Researcher: The target is U6 snRNA-associated Sm-like protein LSm5: MSSTILPLELIDRCIGSRIWVIMKTGREFTGKLLGFDDYVNMVLEDVTEFETTAEGQKVTNLKQTLLNGNQICMLVPGGNGPDP

The starting antibody Fv is: VH: EVQLVQSGAEVKKPGESLKISCKGSGYISTLVYFGWVRQMPGKGLEWMGYIFLYLLTTRYSEKFKVQVTISADKSISTAYLQWSSLKASDTAMYYCARADKSTDAGLALDVWGQGTLVTVSS VL: DIVMTQTPLSLSVTPGQPASISCRSSQSLILFFGTNALHWYLQKPGQSPQLLIYEASNRFSGVPDRFSGSGSGTDFTLKISRVEAEDVGVYYCMQVYGIPHTFGQGTKVEIK

Predicted structure:
Amino acid sequence: MSSTILPLELIDRCIGSRIWVIMKTGREFTGKLLGFDDYVNMVLEDVTEFETTAEGQKVTNLKQTLLNGNQICMLVPGGNGPDP
Amino acid sequence: EVQLVQSGAEVKKPGESLKISCKGSGYISTLVYFGWVRQMPGKGLEWMGYIFLYLLTTRYSEKFKVQVTISADKSISTAYLQWSSLKASDTAMYYCARADKSTDAGLALDVWGQGTLVTVSS
Amino acid sequence: DIVMTQTPLSLSVTPGQPASISCRSSQSLILFFGTNALHWYLQKPGQSPQLLIYEASNRFSGVPDRFSGSGSGTDFTLKISRVEAEDVGVYYCMQVYGIPHTFGQGTKVEIK
Repeated sequence: MSSTILPLELIDRCIGSRIWVIMKTGREFTGKLLGFDDYVNMVLEDVTEFETTAEGQKVTNLKQTLLNGNQICMLVPGGNGPDP
Repeated sequence: EVQLVQSGAEVKKPGESLKISCKGSGYISTLVYFGWVRQMPGKGLEWMGYIFLYLLTTRYSEKFKVQVTISADKSISTAYLQWSSLKASDTAMYYCARADKSTDAGLALDVWGQGTLVTVSS
Repeated sequence: DIVMTQTPLSLSVTPGQPASISCRSSQSLILFFGTNALHWYLQKPGQSPQLLIYEASNRFSGVPDRFSGSGSGTDFTLKISRVEAEDVGVYYCMQVYGIPHTFGQGTKVEIK
């Protein structure tokens, strides 16, 4: 394991594949990773966003989104997101 | 209908700088990768690196990382390959090529430029 | 670096006969969900390379159906069912699993 939490080499292998991203806020995203930068800002396509609210889980579909690397807690290669 | 047009052949001396270009025509999304591939005379293909145009993220083969700089100007869909100090061993054909993530071809290089011949001799 | 080894390095074929090119990687090229990060290119004499097969087995648009790709993991094959004069050139496999991306040495295909 590299000395970083999210080694760039592992993320490079996810380009073109679906990933599951868990944000520090608790919001979660699944989508196809199109690319990223050295700060792990990520462009995703065919995105599903999951947000936990007081009334349950809110699911939103997005064409594309840019995720701020500063807010990423965990990245799961090939993940389908939280279980229903 | 997308084409990549590279700058013309260059004849240089050792120690000179050089910046060659690769322009996408027929306009396209910035969600593309521009890769650079070297072919030394009579030799095979060598991947040098790429730039992801949208975020300007670069990745290099370690072999080339200190020898060249890859950059781009996304407002004109143009990628660049630059040397600060050329060597005779840099004599080669340099291709640019693109991978477009809007297709399912992954990082396959589906459009190639015509190549830029760089000759470095004293 | 992932080493890509092609065999044979040179192939002389009678027109109309089949040809087969092997490409072997030093480690598995299987991405998440089973996709193989392996592509095939043809460089005809005096031309830029062109994409033939992507992700091991998918023919790129406009590529004749006499070209086929197969294999997974570490062993890949490009087949030409009936070689034609226009198929002359150097064939390269390329992995995009890891950085740096790497090409095989090339296989020169000639007509006898």

Modeller: All structures and mutation effects here come from computational predictions, not measurements.

Researcher: Numbering each chain sequentially, with H: for heavy, L: for light and no prefix for the target, what does L:F33D do?

Modeller: L:F33 in CDR-L1 rests against G78. Replacing it is predicted to boost binding, and this mutant becomes the current lead. The aspartate only grazes G16 and S17, but a small polar group may suit this edge of the site better than a ring.

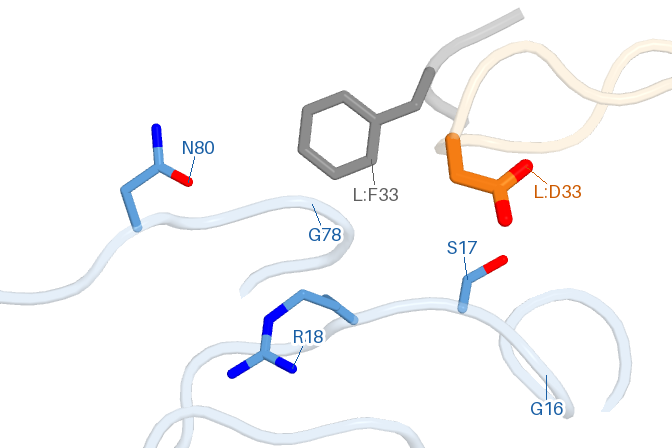
L:F33D near G16, S17 and G78, with the old side chain gray, the new one orange and target residues blue. Dashes in these pictures mark polar contacts in a single prediction; the text counts only contacts that most of the models share.

Researcher: What about H:T57S with H:T103S?

Modeller: H:T57 in CDR-H2 lies against F36 and D37 and hydrogen-bonds to the F36 backbone, while H:T103 in CDR-H3 brushes K32. The pair is predicted to boost binding, so both are carried forward. H:S57 keeps the hydrogen bond and the D37 contact, and H:S103 still brushes K32. Elsewhere, L:L31 meets R13 and H:R59 loses its salt bridge to D38. These shifts do not clearly explain the gain.

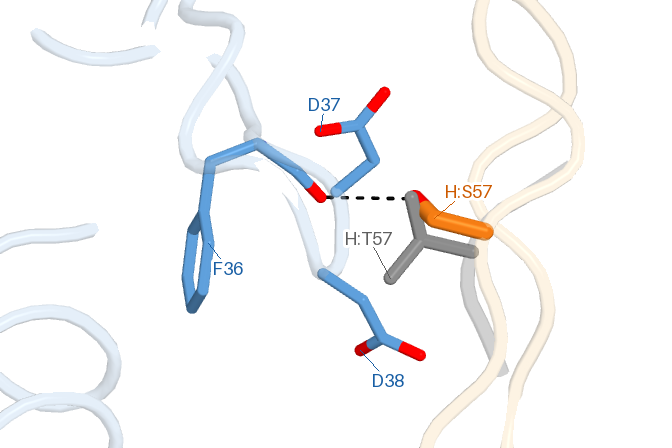
H:T57S beside F36, D37 and D38.

Researcher: And H:L55F with H:K101P?

Modeller: H:L55 touches F36, D37 and V43. H:K101 lies against I15 and L34, with a backbone hydrogen bond to K32. A boost in binding is predicted, making this the current lead. H:F55 additionally reaches G35, N41, M42 and L66. H:P101 gives up I15 but keeps the rest, and neighbouring H:S102 gains a backbone hydrogen bond to K32 and a hydrogen bond to E45. The ring covers more of the target's strands, and proline may steady CDR-H3, though this mutant cannot separate their effects.

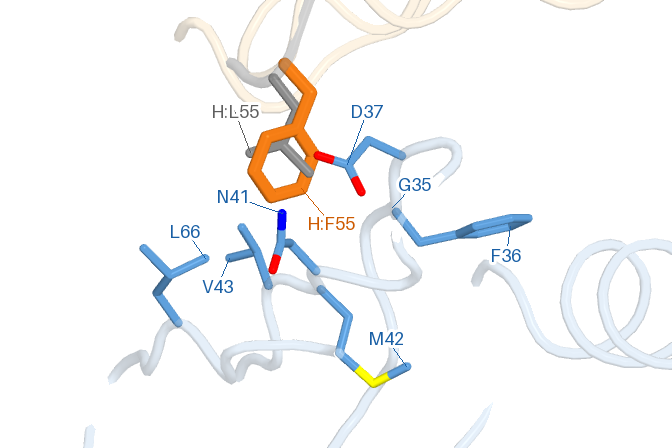
H:L55F among G35, F36, D37, N41, M42, V43 and L66.

Researcher: How does H:F52I with H:F55L fare?

Modeller: H:F52 sits on L34 and G35, beside the broad patch under H:F55. These mutations are predicted to diminish binding sharply, and the current lead stays. H:I52 only skims G35 and F36, H:L55 contacts just those two, and H:S102 loses its backbone bond to K32. Removing both rings probably leaves the strands poorly covered, since glycine, lacking a side chain, leaves room for a flat ring to approach the backbone.

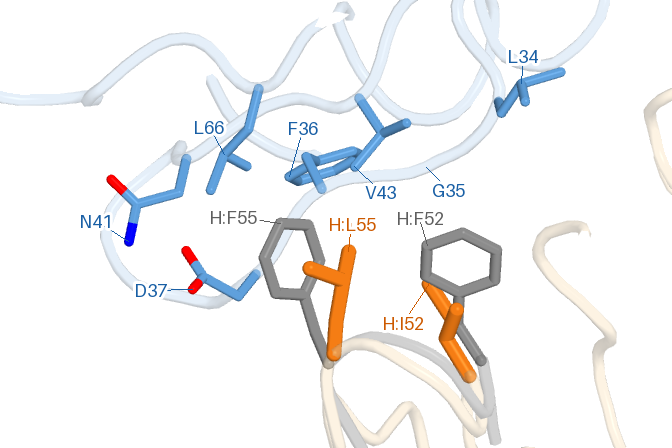
H:F52I and H:F55L facing L34, G35, F36 and V43.

Researcher: What happens with H:L53P and H:S103T?

Modeller: H:L53 has no lasting target contact, and H:S103 grazes K32. Predicted binding is essentially unchanged, so neither is kept. The proline also stays clear and the threonine still grazes K32, consistent with peripheral positions. L:L31 slips off R13.

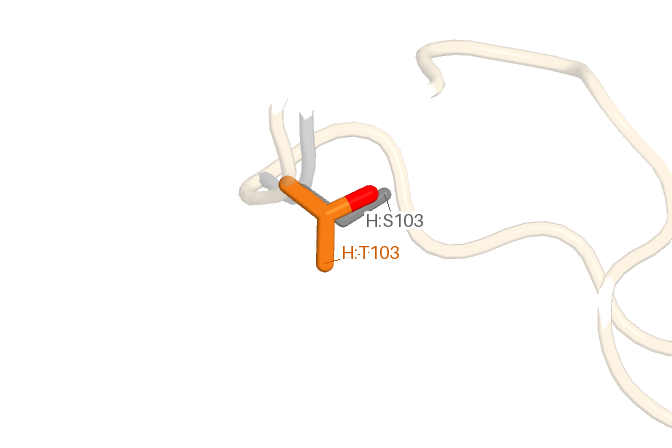
H:S103T, with no target residue close enough to draw.

Researcher: And L:L31D alone?

Modeller: L:L31 leans on R13 in the target's helix. The mutation leaves predicted binding about level and is set aside. The aspartate makes only glancing contact with R13 and S17, forming no salt bridge. L:F32 picks up R13, which may compensate.

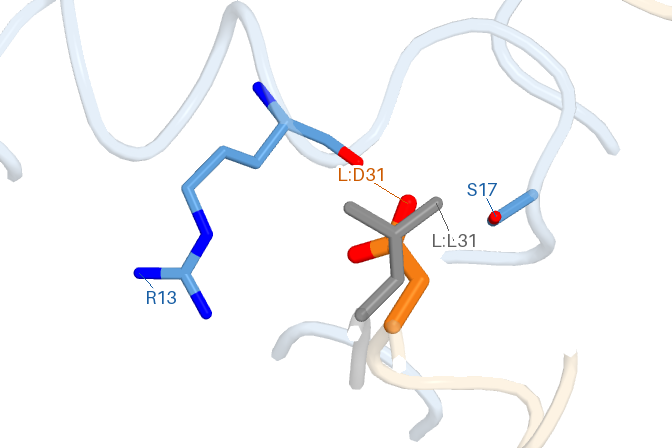
L:L31D near R13 and S17.

Researcher: What of H:A108G with L:Y97F?

Modeller: H:A108 makes no consistent contact, while L:Y97 in CDR-L3 lies against R13. Binding is expected to stay much the same, and the current lead stands. Phenylalanine preserves the R13 contact, suggesting that the hydroxyl adds little.

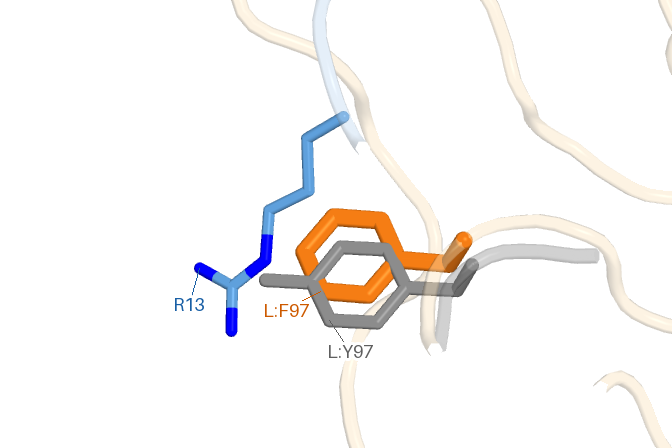
L:Y97F beside R13.

Researcher: How about H:F55L with H:S102G?

Modeller: H:F55 covers its strand patch, and H:S102 bonds to K32 and E45. The prediction shows no appreciable change in binding, so neither is adopted. Leucine retreats to F36, D37 and V43. Glycine keeps the backbone bond to K32 but loses E45, and H:P101 loses its own K32 bond. H:F52 now reaches V43, perhaps covering for the smaller residue. The contrast with H:F52I plus H:F55L points to the importance of H:F52.

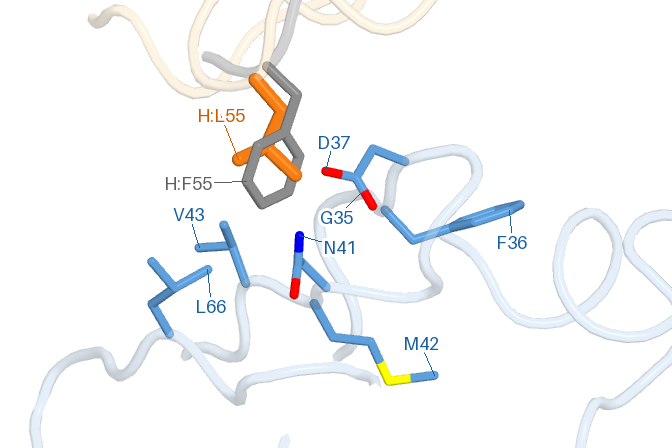
H:F55L against F36, D37, V43 and L66.

Researcher: What do H:S57R and L:F32Y do?

Modeller: H:S57 bonds to the F36 backbone and touches D37, while L:F32 nestles against L10, C14 and P77. Modelled binding holds steady, and the current lead is retained. Arginine lies along F36 and D37 and forms salt bridges with D12 and D38, but the backbone bond goes, as do the contacts of H:F55 with M42 and L:L31 with R13. Gains and losses may cancel. Tyrosine keeps the phenylalanine's partners.

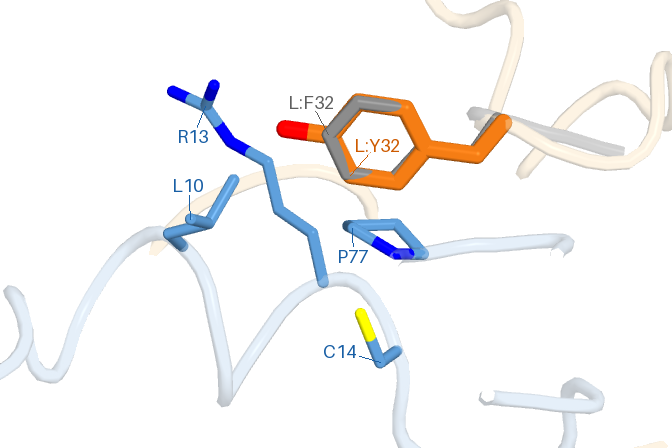
L:F32Y among L10, R13, C14 and P77.

Researcher: And H:L107M?

Modeller: H:L107 in CDR-H3 rests on I15. Methionine is predicted to bind about equally well and is not taken up. It also covers I15, although L:L31 loses R13. Either nonpolar side chain seems adequate for this loop residue.

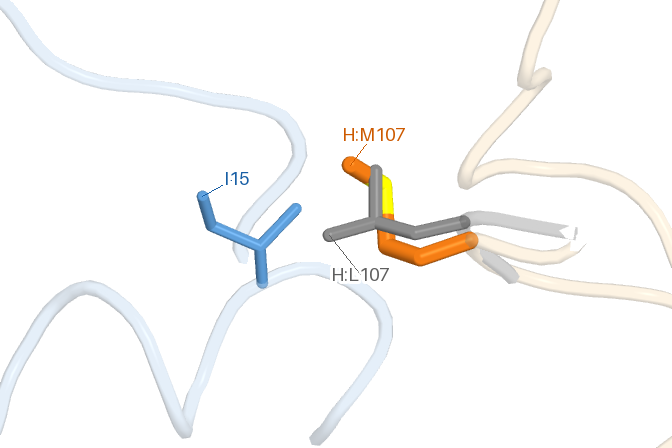
H:L107M beside I15.

Researcher: What about H:S57L with H:P101F?

Modeller: H:S57 has its F36 hydrogen bond and D37 contact, and H:P101 touches L34 and bonds to K32. This pair is predicted to diminish binding greatly and is dropped. Leucine keeps D37 but has no hydroxyl for the hydrogen bond. Phenylalanine spreads over I15, G16 and L34, yet its backbone no longer bonds to K32, and H:S102 loses both K32 and E45. The bulkier residue may shift CDR-H3 out of position, though either mutation could contribute.

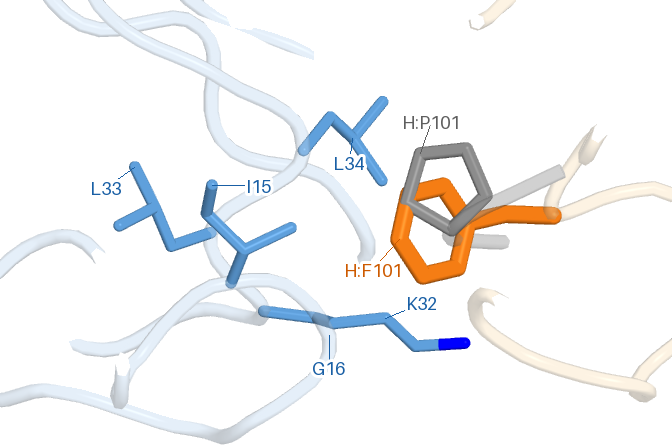
H:P101F near I15, G16, K32 and L34.

Researcher: How do L:T35G and L:Y97V compare?

Modeller: L:T35 has no stable contact, and L:Y97 leans on R13. Predicted binding hardly moves, so the current lead remains. Valine still meets R13, though L:L31 no longer does. An aromatic ring appears optional at L:97.

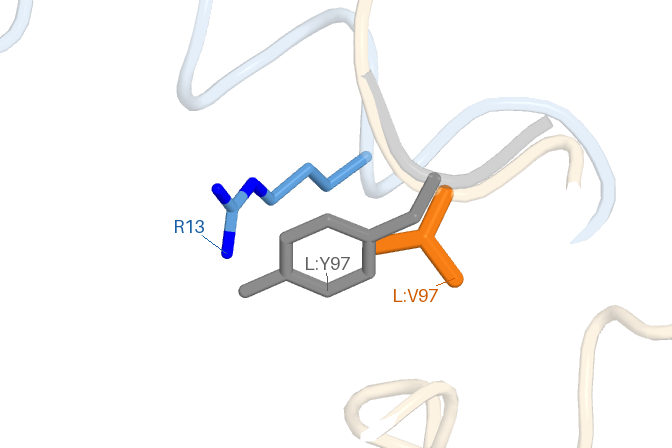
L:Y97V beside R13.

Researcher: And H:S103T with H:A105S?

Modeller: H:S103 skims K32, and H:A105 does not settle on the target. The pair is neutral for predicted binding and is left out. Threonine skims K32 too and the new serine finds no partner, so these CDR-H3 side chains probably contribute little.

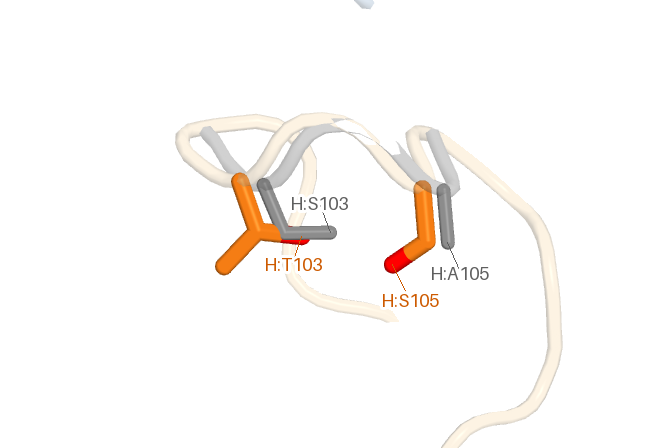
H:S103T and H:A105S, with no target residue near enough to show.

Researcher: What comes of H:S57F with H:P101E?

Modeller: The serine engages F36 and D37, and the proline K32 and L34. Together the mutations are predicted to diminish binding, and neither is kept. H:F57 lies across F36, D37 and D38 without the hydrogen bond. H:E101 retains K32 and L34, touches I15 and bonds to the G16 backbone. However, H:S102 loses its backbone bond to K32 and H:L31 leaves L34. The new contacts may not repay a disturbed loop shape.

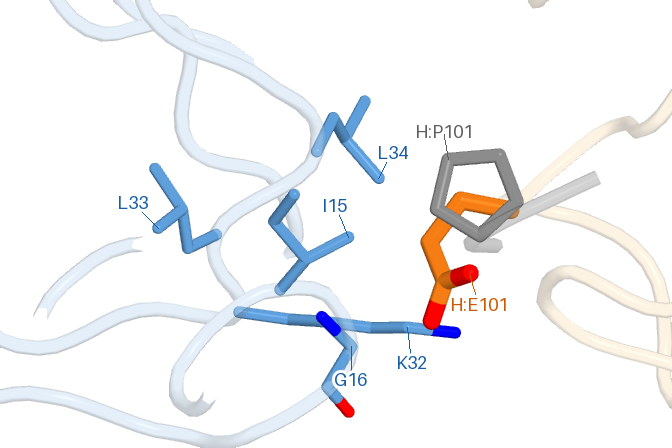
H:P101E near I15, G16, K32 and L34.

Researcher: How about H:F55L with L:D33T?

Modeller: H:F55 spans the strands, and in the current lead L:D33 hydrogen-bonds to S17. Computed binding comes out similar, so nothing is carried forward. Leucine holds F36, D37 and V43, and H:F52 again extends to V43, possibly cushioning the change. Threonine merely brushes S17, so that hydrogen bond looks dispensable.

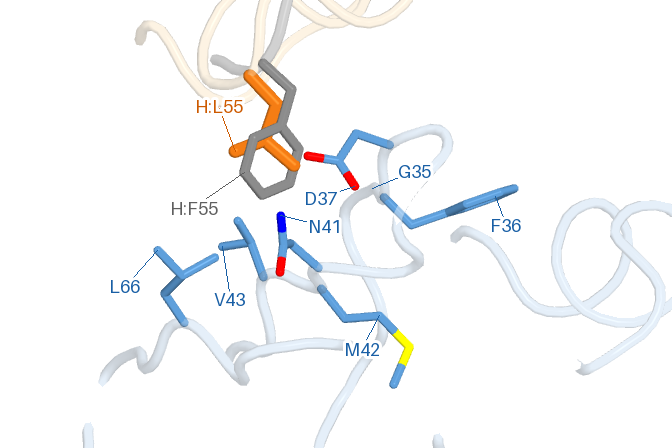
H:F55L facing F36, D37, N41 and V43.

Researcher: And H:I28T with H:A105S?

Modeller: Neither original residue has a persistent target contact. No real change in binding is predicted, and the current lead stays. The replacements also find no partner, which likely explains why their hydroxyls add nothing.

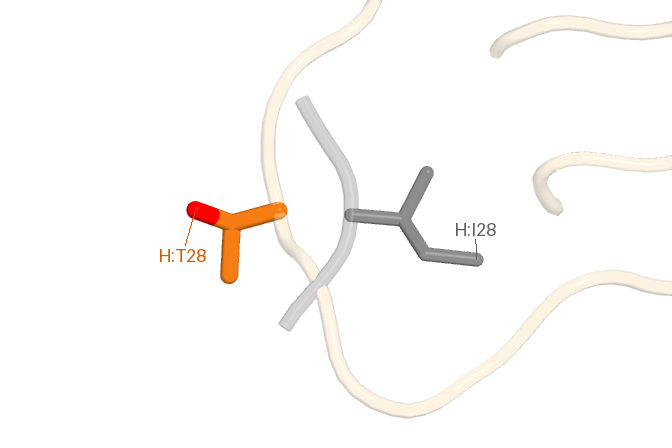
H:I28T, with no target residue within drawing range.

Researcher: What does H:Y33S with L:L31Y do?

Modeller: H:Y33 in CDR-H1 presses on I15 and hydrogen-bonds to the L34 backbone, while L:L31 touches R13. Diminished binding is predicted, so the mutant is discarded. H:S33 loses both interactions, although H:P101 now meets I15. L:Y31 keeps R13, and L:D33 loses its S17 bond. The likelier cause is that serine is too short to supply the heavy-chain tyrosine's packing and hydrogen bond, but the mutation is not tested alone.

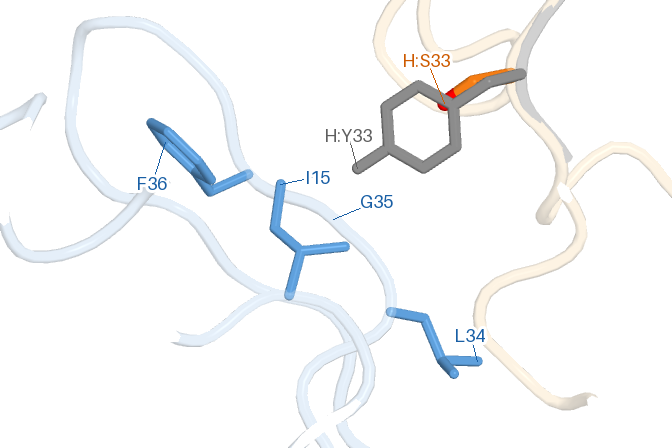
H:Y33S near I15, L34, G35 and F36.

Researcher: And H:P101L with L:L31V?

Modeller: H:P101 contacts L34 and bonds to K32, and L:L31 rests on R13. The combination is predicted to diminish binding and is not retained. H:L101 keeps both contacts and adds I15 and G16, yet H:S102 again loses its backbone bond to K32. Valine only grazes R13 and S17 as L:F32 takes up R13. L:L31D makes a similar shift without a predicted cost, so losing proline is the more plausible cause.

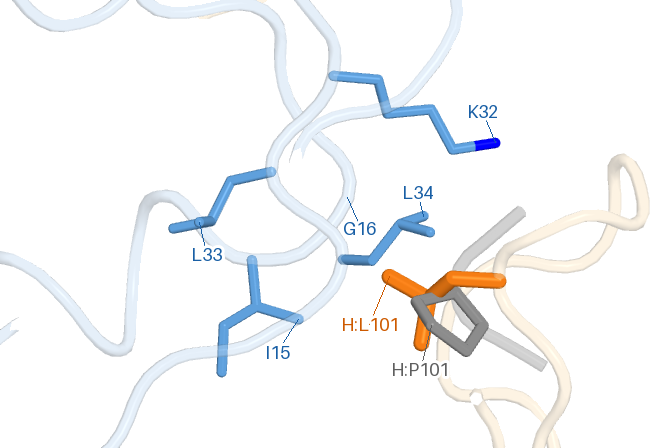
H:P101L near I15, G16, K32 and L34.

Researcher: Which design ranks highest overall?

Modeller: The one carrying L:F33D, H:T57S, H:T103S, H:L55F and H:K101P, which together are predicted to boost binding greatly over the start: VH: EVQLVQSGAEVKKPGESLKISCKGSGYISTLVYFGWVRQMPGKGLEWMGYIFLYFLSTRYSEKFKVQVTISADKSISTAYLQWSSLKASDTAMYYCARADPSSDAGLALDVWGQGTLVTVSS VL: DIVMTQTPLSLSVTPGQPASISCRSSQSLILFDGTNALHWYLQKPGQSPQLLIYEASNRFSGVPDRFSGSGSGTDFTLKISRVEAEDVGVYYCMQVYGIPHTFGQGTKVEIK

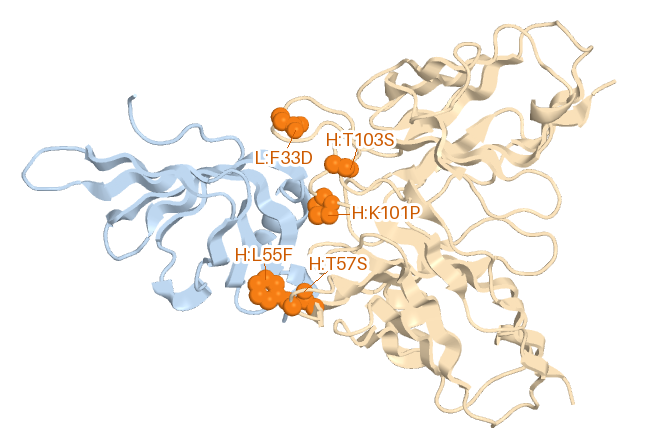
The final complex, with the target pale blue, the binder pale orange and side chains that differ from the start as orange spheres.

Researcher: What does this target want from a binder?

Modeller: The predictions favor aromatic cover around I15, L34 and G35, supplied by H:Y33 and H:F52. Phenylalanine at H:55 extends that cover, though leucine is tolerated while H:F52 remains. They favor proline at H:101, probably to position the CDR-H3 backbone against K32, and serine at H:57 facing F36, with arginine a comparable option.

Around this core, leucine or methionine suits H:107, and phenylalanine or tyrosine suits L:32. A small polar residue is favored at L:33, while L:31 and L:97 accept varied side chains near R13. The changes to avoid, each seen only in a paired mutant, are shrinking H:Y33, removing the rings at H:52 and H:55 together, and replacing H:P101 with a larger residue, with or without a bulky hydrophobic one at H:57.